User: A tryptophan on one of its helices marks the site on this target, a bacterial DUF433 domain-containing protein.

Target: MDEQELIERYIDLETDRYPGGRADARLREYGVPVWALIGQLRALDGNVDELARDYELPREAVEAALGYYRCNKEYIDARLLLNSA

Starting nanobody: QVQLVESGGGLVQAGGSLRLSCAASRSDVNLLDMGWYRQAPGKQRELVADINNRGEIYYADSVKGRFTIARDNAKNTAYLQMNSLKPEDTAVYYCNALEGSGFIRNLWGQGTQVTVSS

In silico complex, binder last:
Amino acid sequence: MDEQELIERYIDLETDRYPGGRADARLREYGVPVWALIGQLRALDGNVDELARDYELPREAVEAALGYYRCNKEYIDARLLLNSA
Amino acid sequence: QVQLVESGGGLVQAGGSLRLSCAASRSDVNLLDMGWYRQAPGKQRELVADINNRGEIYYADSVKGRFTIARDNAKNTAYLQMNSLKPEDTAVYYCNALEGSGFIRNLWGQGTQVTVSS
Repeated sequence: MDEQELIERYIDLETDRYPGGRADARLREYGVPVWALIGQLRALDGNVDELARDYELPREAVEAALGYYRCNKEYIDARLLLNSA
Repeated sequence: QVQLVESGGGLVQAGGSLRLSCAASRSDVNLLDMGWYRQAPGKQRELVADINNRGEIYYADSVKGRFTIARDNAKNTAYLQMNSLKPEDTAVYYCNALEGSGFIRNLWGQGTQVTVSS
């Protein structure tokens, strides 16, 4: 399944419902923000399998979050920096 | 281990007001975004209002101007002031919060019924 199809399946793209817009996108159904997954992935030194296991997510949902991040990197990185302020 | 405890729901006539509260069960938590969702019978759960830890706020169009969300970070509590209530506001209202600093949990309250009679 290509990256865009994963994103559309797993990421709630109606992001104007959140204060941060694209920066605040969440997984459909599970409700976990993409920025939270990216932050934890960094703490896990890029271990995607461990991330999926820790959050009890399908591997494809995590891959979709990674794909979304690659397309919206600037927004997600800025949100992560704001959490530490 | 951390629970969100909702209160303030009930029955009210159209045009009336209610104030919902949502408090974390422990004080040693780091709450980020807090918000309120609602679900009416036969409908999908929808976001009503959200406030992040910087105080930035979102309201659904259907409640804008009538509802006000606020938070008290010292008490780990969010409030939803609901004014000018309408029958279509009838729903179970759920508190939602993000909690953590590394591993972020998406927490839900048990829900509180709001019923607006005409």

Both chains are numbered sequentially. How do they meet?

Model: The structures and binding effects are all model predictions, so experiments might show something different. The binder's Leu32, Leu98 and Ile104 surround that tryptophan, target Trp35. Each mutant is compared with the parent, the best design so far.

User: What does Gly100Arg do in the binder's CDR3?

Model: It is predicted to destabilize the complex. Glycine has no lasting target contact, and the arginine mutant cannot be placed reliably, so the cause is unclear.

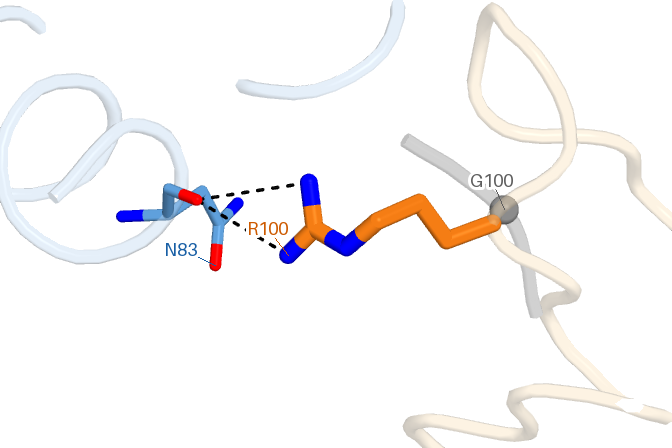
Gly100Arg near target Asn83, with the old side chain gray, the new one orange and target residues blue. In every panel, a dashed line is a polar contact in that particular model; only those that persist from model to model count as bonds in the text.

User: And Leu32Ile, in CDR1?

Model: The modelled interface is essentially unchanged. Both similarly sized hydrophobic side chains rest against target Trp35.

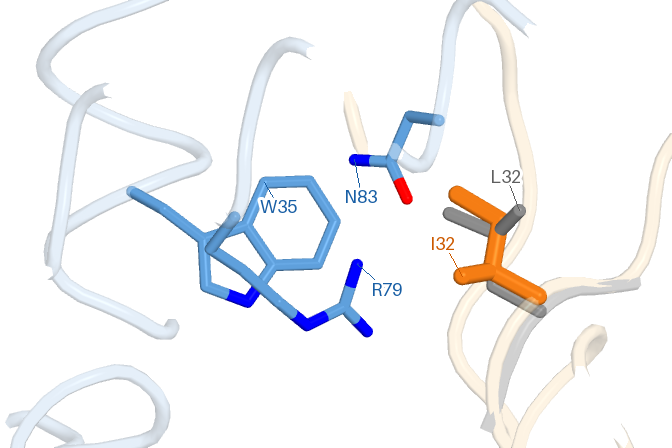
Leu32Ile with target Trp35, Arg79 and Asn83.

User: What about Tyr58Ala in CDR2, together with Gly100Arg?

Model: The modelled interaction gets stronger, and this becomes the parent. Tyr58 lies against target Arg17 and Pro19, whereas alanine meets Arg17 and Tyr18. Binder Arg100 now hydrogen-bonds to target Asn83, and framework Gln44 to target Glu29, though binder Asp33 loses its salt bridge with target Arg79. Since Gly100Arg alone is unfavorable, removing the ring may let the nanobody settle differently.

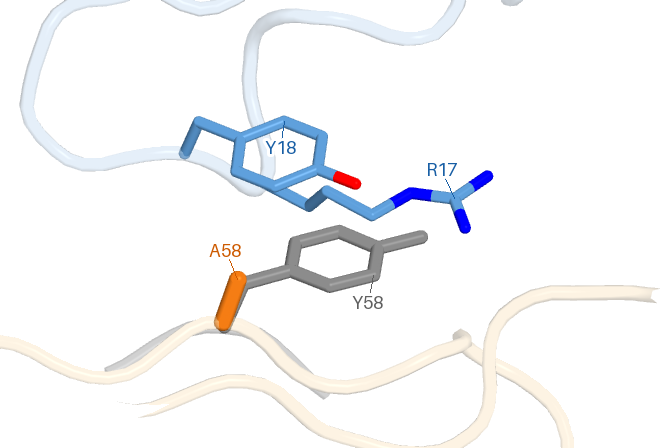
Tyr58Ala with target Arg17 and Tyr18, the old binder laid onto the new pose.

User: How does Asn106Phe fare in CDR3?

Model: It is about as likely to bind, by the model. The ring keeps asparagine's contacts with target Val32 and Tyr55 and adds Gly31, but binder Ile104 leaves target Trp35, perhaps offsetting the gain.

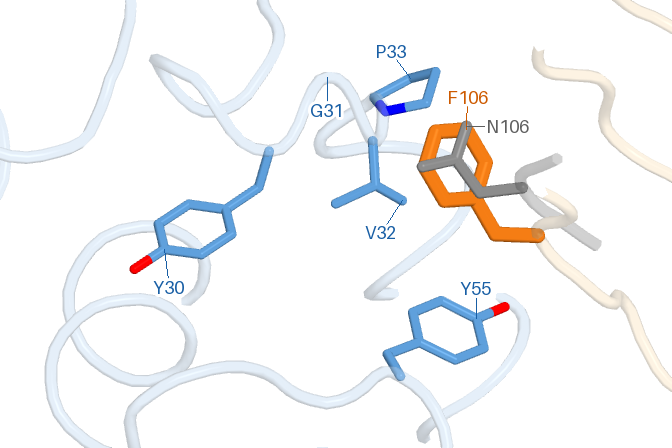
Asn106Phe with target Gly31, Val32 and Tyr55.

User: Suppose Leu32His is combined with Leu98Tyr in CDR3.

Model: The modelled interface deteriorates sharply. In the parent, Leu32 grazes target Trp35, while Leu98 sits against Pro33 and Trp35. The mutant has no reliable placement. Polar rings may suit this hydrophobic patch poorly, but neither mutation can be singled out.

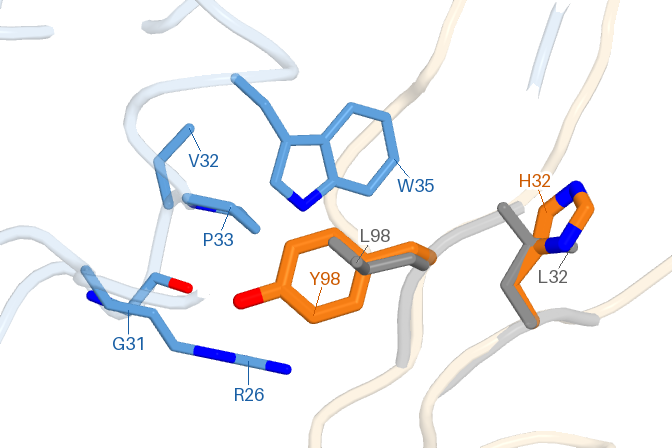
Leu32His and Leu98Tyr with target Pro33 and Trp35, the mutant laid onto the parent's pose.

User: What follows from Phe103Val in CDR3?

Model: The modelled interaction gets weaker. Both residues touch target Gln40, but valine probably covers less surface. Binder Arg54 also approaches target Arg79, bringing positive charges together.

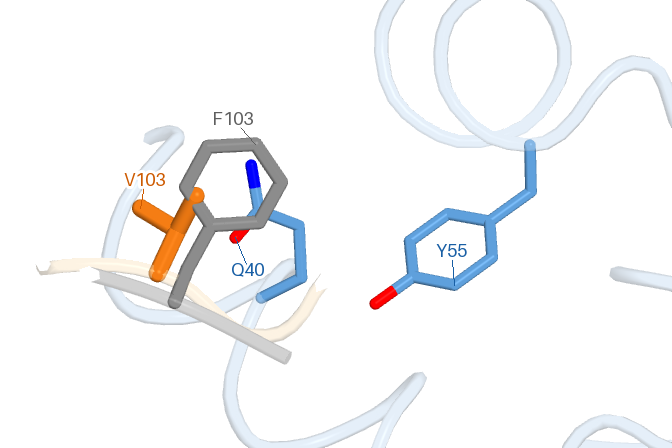
Phe103Val with target Gln40 and Tyr55.

User: And Arg100Tyr?

Model: This mutant is less likely to bind, by the model. Arginine's hydrogen bond to target Asn83 disappears, and tyrosine finds no lasting partner, perhaps lacking the flexible reach. The same two positive charges draw close again.

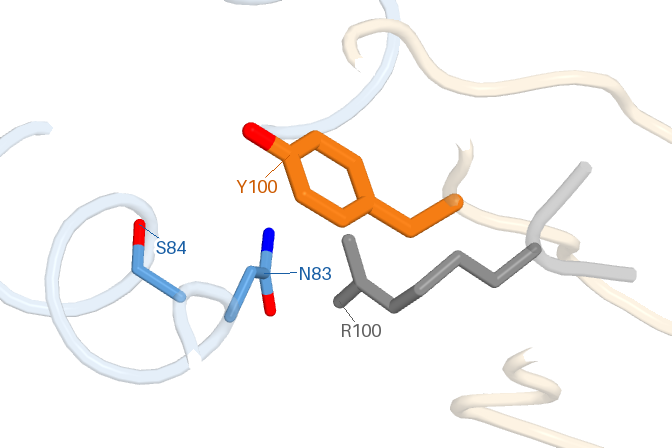
Arg100Tyr with target Asn83 and Ser84.

User: What if Ala58Tyr comes with Asn106Thr?

Model: The pair is predicted to destabilize the complex. Tyrosine keeps alanine's contacts with target Arg17 and Tyr18, while threonine retains target Val32 but loses Tyr55. The result fits a preference for a small residue at 58, although either mutation could be responsible.

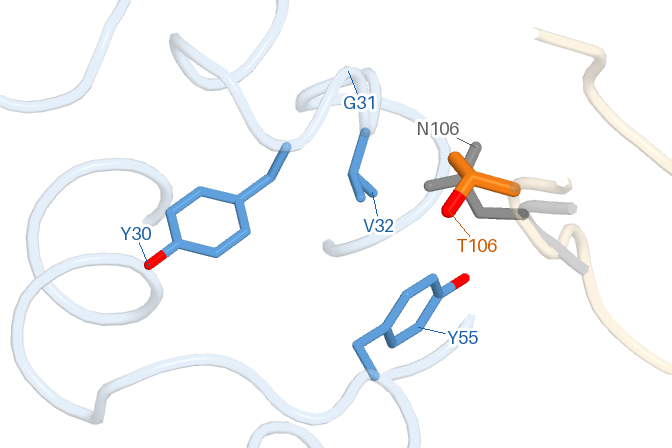
Asn106Thr with target Gly31, Val32 and Tyr55.

User: How about Leu32Tyr?

Model: The modelled interface deteriorates. Tyrosine leans on target Trp35 more than leucine does, but binder Arg54 again nears target Arg79. The bulkier ring may nudge the binder into a less favorable position.

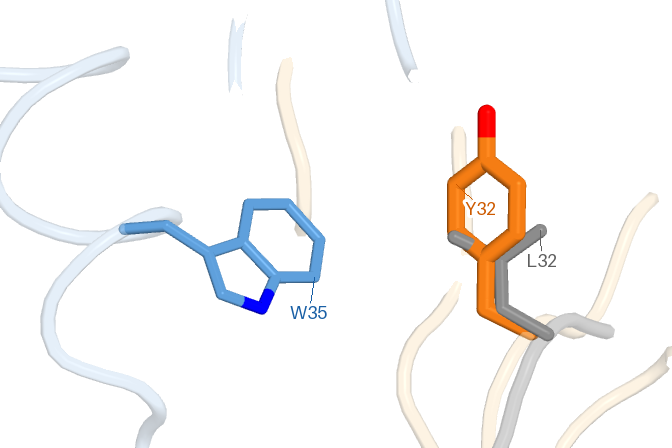
Leu32Tyr with target Trp35.

User: What does Ile57Thr do in CDR2?

Model: It is predicted to stabilize the complex and is carried forward. Either residue only brushes target Arg17 and Pro19, so direct contacts explain little. A polar side chain may suit this peripheral spot, and binder Phe103 gains contact with target Tyr55.

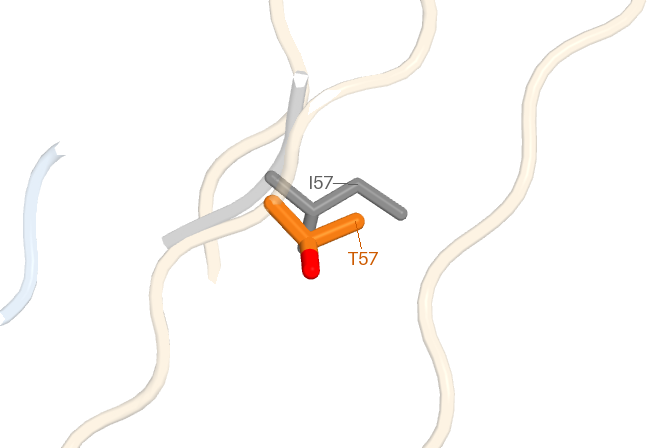
Ile57Thr, with no target residue near enough to draw.

User: And Thr57Glu with Phe103Met?

Model: The modelled interaction stays about the same, so the parent stands. Glutamate skims target Arg17 and no longer reaches Pro19. Methionine, long and hydrophobic, keeps phenylalanine's contacts with target Gln40 and Tyr55. Both seem tolerated, though their effects could cancel.

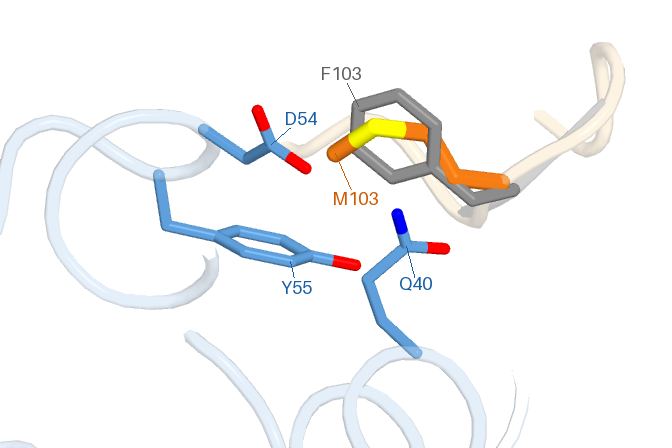
Phe103Met with target Gln40, Asp54 and Tyr55.

User: What happens with Gly102Ser in CDR3?

Model: The modelled interface improves, making this the parent. Neither residue keeps in touch with the target, but neighboring Phe103 now reaches target Asp54. Serine, less flexible than glycine, may steady the loop.

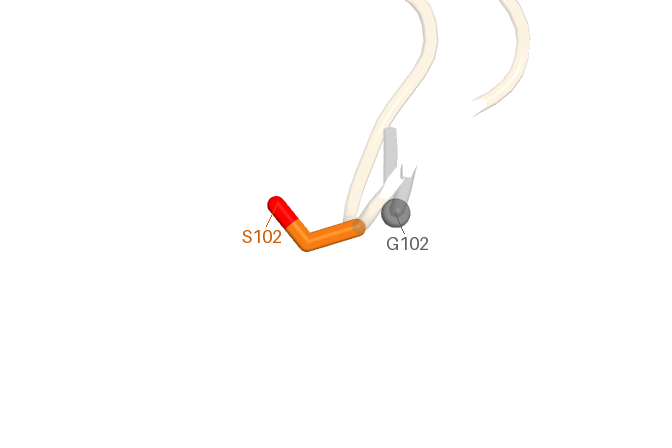
Gly102Ser, with no target residue near enough to draw.

User: And Glu56Leu, in CDR2?

Model: It is far less likely to bind, by the model. Both residues touch target Pro19, and binder Asp33 regains its salt bridge with target Arg79. However, framework Tyr37 leaves target Gly31, while framework Gln44 and Arg45 release target Glu29. Removing the charge may shift the whole binder.

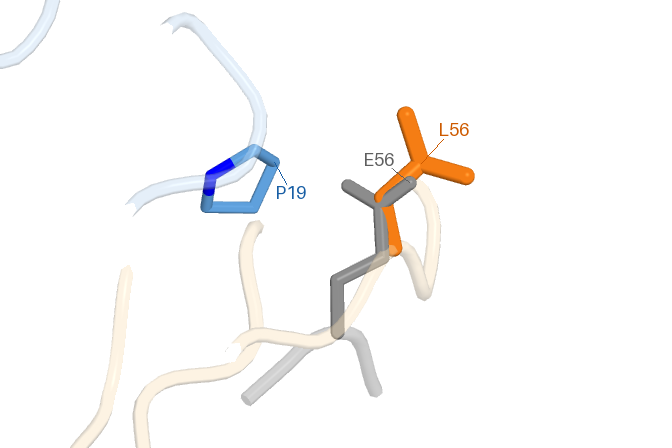
Glu56Leu with target Pro19.

User: What about Ile104Leu in CDR3?

Model: The modelled interaction gets weaker. Leucine preserves the packing against target Trp35 and Ala36 and the backbone hydrogen bond to Tyr55, but binder Asn96 loses its hydrogen bond to target Arg26. Isoleucine's branching near the backbone may help hold the loop's shape.

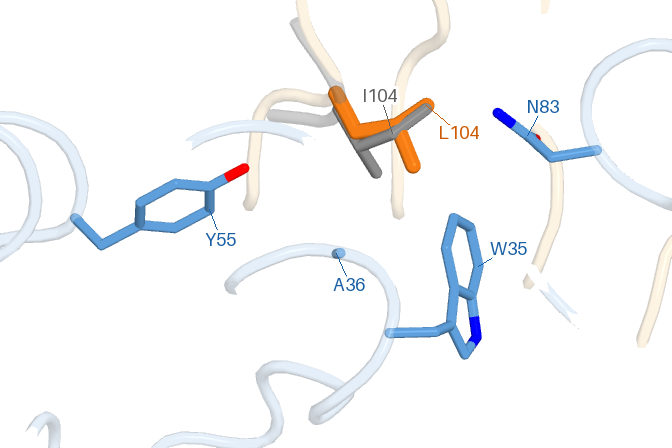
Ile104Leu with target Trp35, Ala36 and Tyr55.

User: How do Thr57Ile and Arg100Phe fare together?

Model: They are predicted to destabilize the complex severely. Position 57 still only skirts target Arg17 and Pro19, phenylalanine gives up arginine's now faint contact with target Asn83, and the bond from binder Asn96 to target Arg26 breaks. Both mutations put hydrophobic groups where there is little to bury them against, so both may contribute.

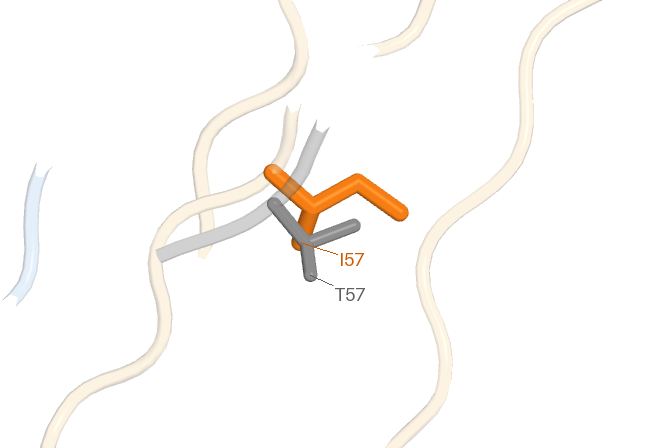
Thr57Ile, with no target residue near enough to draw.

User: And Leu32Ile with Ile104Arg?

Model: The modelled interaction gets much weaker. Ile32 sits closer against target Trp35 than leucine, but Arg104 abandons target Trp35, Ala36 and Tyr55, and binder Asn96 releases target Arg26. Leu32Ile is neutral in the starting design, so the likelier cause is a charge at a hydrophobic spot.

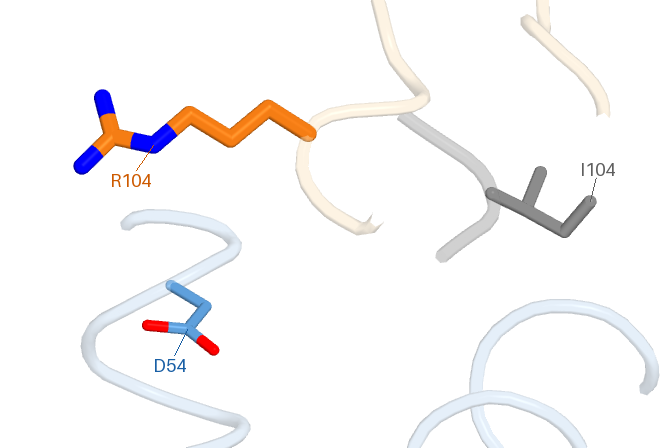
Ile104Arg with target Asp54, the old binder laid onto the new pose.

User: What does Ile104Pro do?

Model: The modelled interface deteriorates greatly. Proline keeps the contacts with target Trp35, Ala36 and Tyr55, yet binder Asn96 again loses target Arg26. Contacts hardly explain so large a drop; proline's rigid ring may strain the loop.

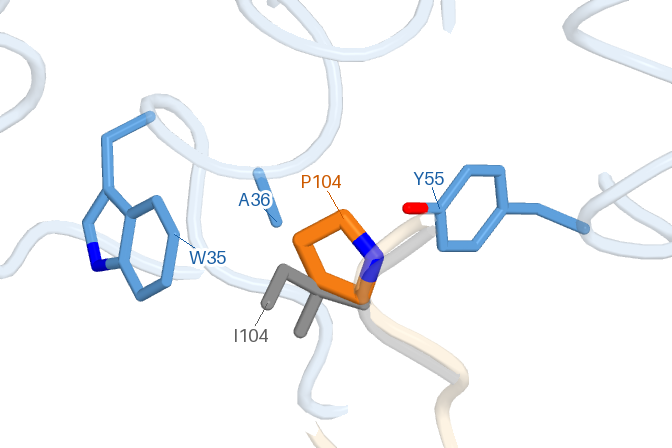
Ile104Pro with target Trp35, Ala36 and Tyr55.

User: Which design is best overall?

Model: The one carrying Ile57Thr, Tyr58Ala, Gly100Arg and Gly102Ser. By the model, it is far more likely to bind than the start, and its interface is confidently predicted.

Its sequence: QVQLVESGGGLVQAGGSLRLSCAASRSDVNLLDMGWYRQAPGKQRELVADINNRGETAYADSVKGRFTIARDNAKNTAYLQMNSLKPEDTAVYYCNALERSSFIRNLWGQGTQVTVSS

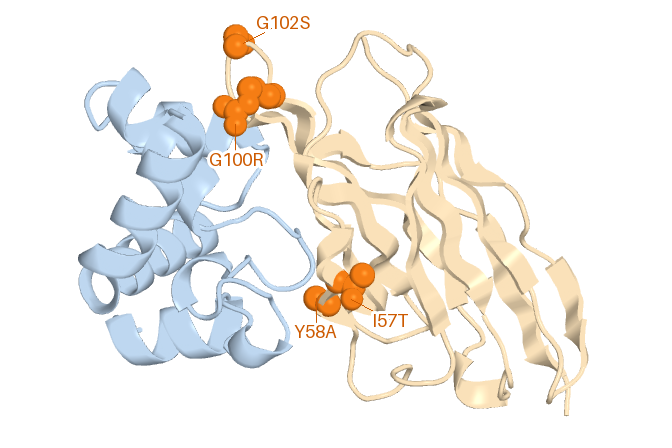
The final complex, target pale blue and binder pale orange, with side chains that differ from the start as orange spheres.

User: So what does this target want from a binder?

Model: The predictions favor a hydrophobic CDR3 core: Ile104 against target Trp35 and Ala36, Leu98 against Pro33, and phenylalanine, or perhaps methionine, at 103 against Gln40 and Tyr55. Target Arg26 takes a hydrogen bond from binder Asn96 and salt bridges from binder Asp33 and Asp50. The framework contributes too, with Gln44 and Arg45 holding target Glu29, and Tyr37 and Trp108 covering target Gly31 and Tyr30.

Around these, the model prefers leucine or isoleucine at binder position 32, glutamate at 56, a polar residue at 57, serine at 102, and alanine at 58 together with arginine at 100. It disfavors aromatic rings at 32 and 100, leucine at 56, valine at 103, and every replacement tried for Ile104, even leucine.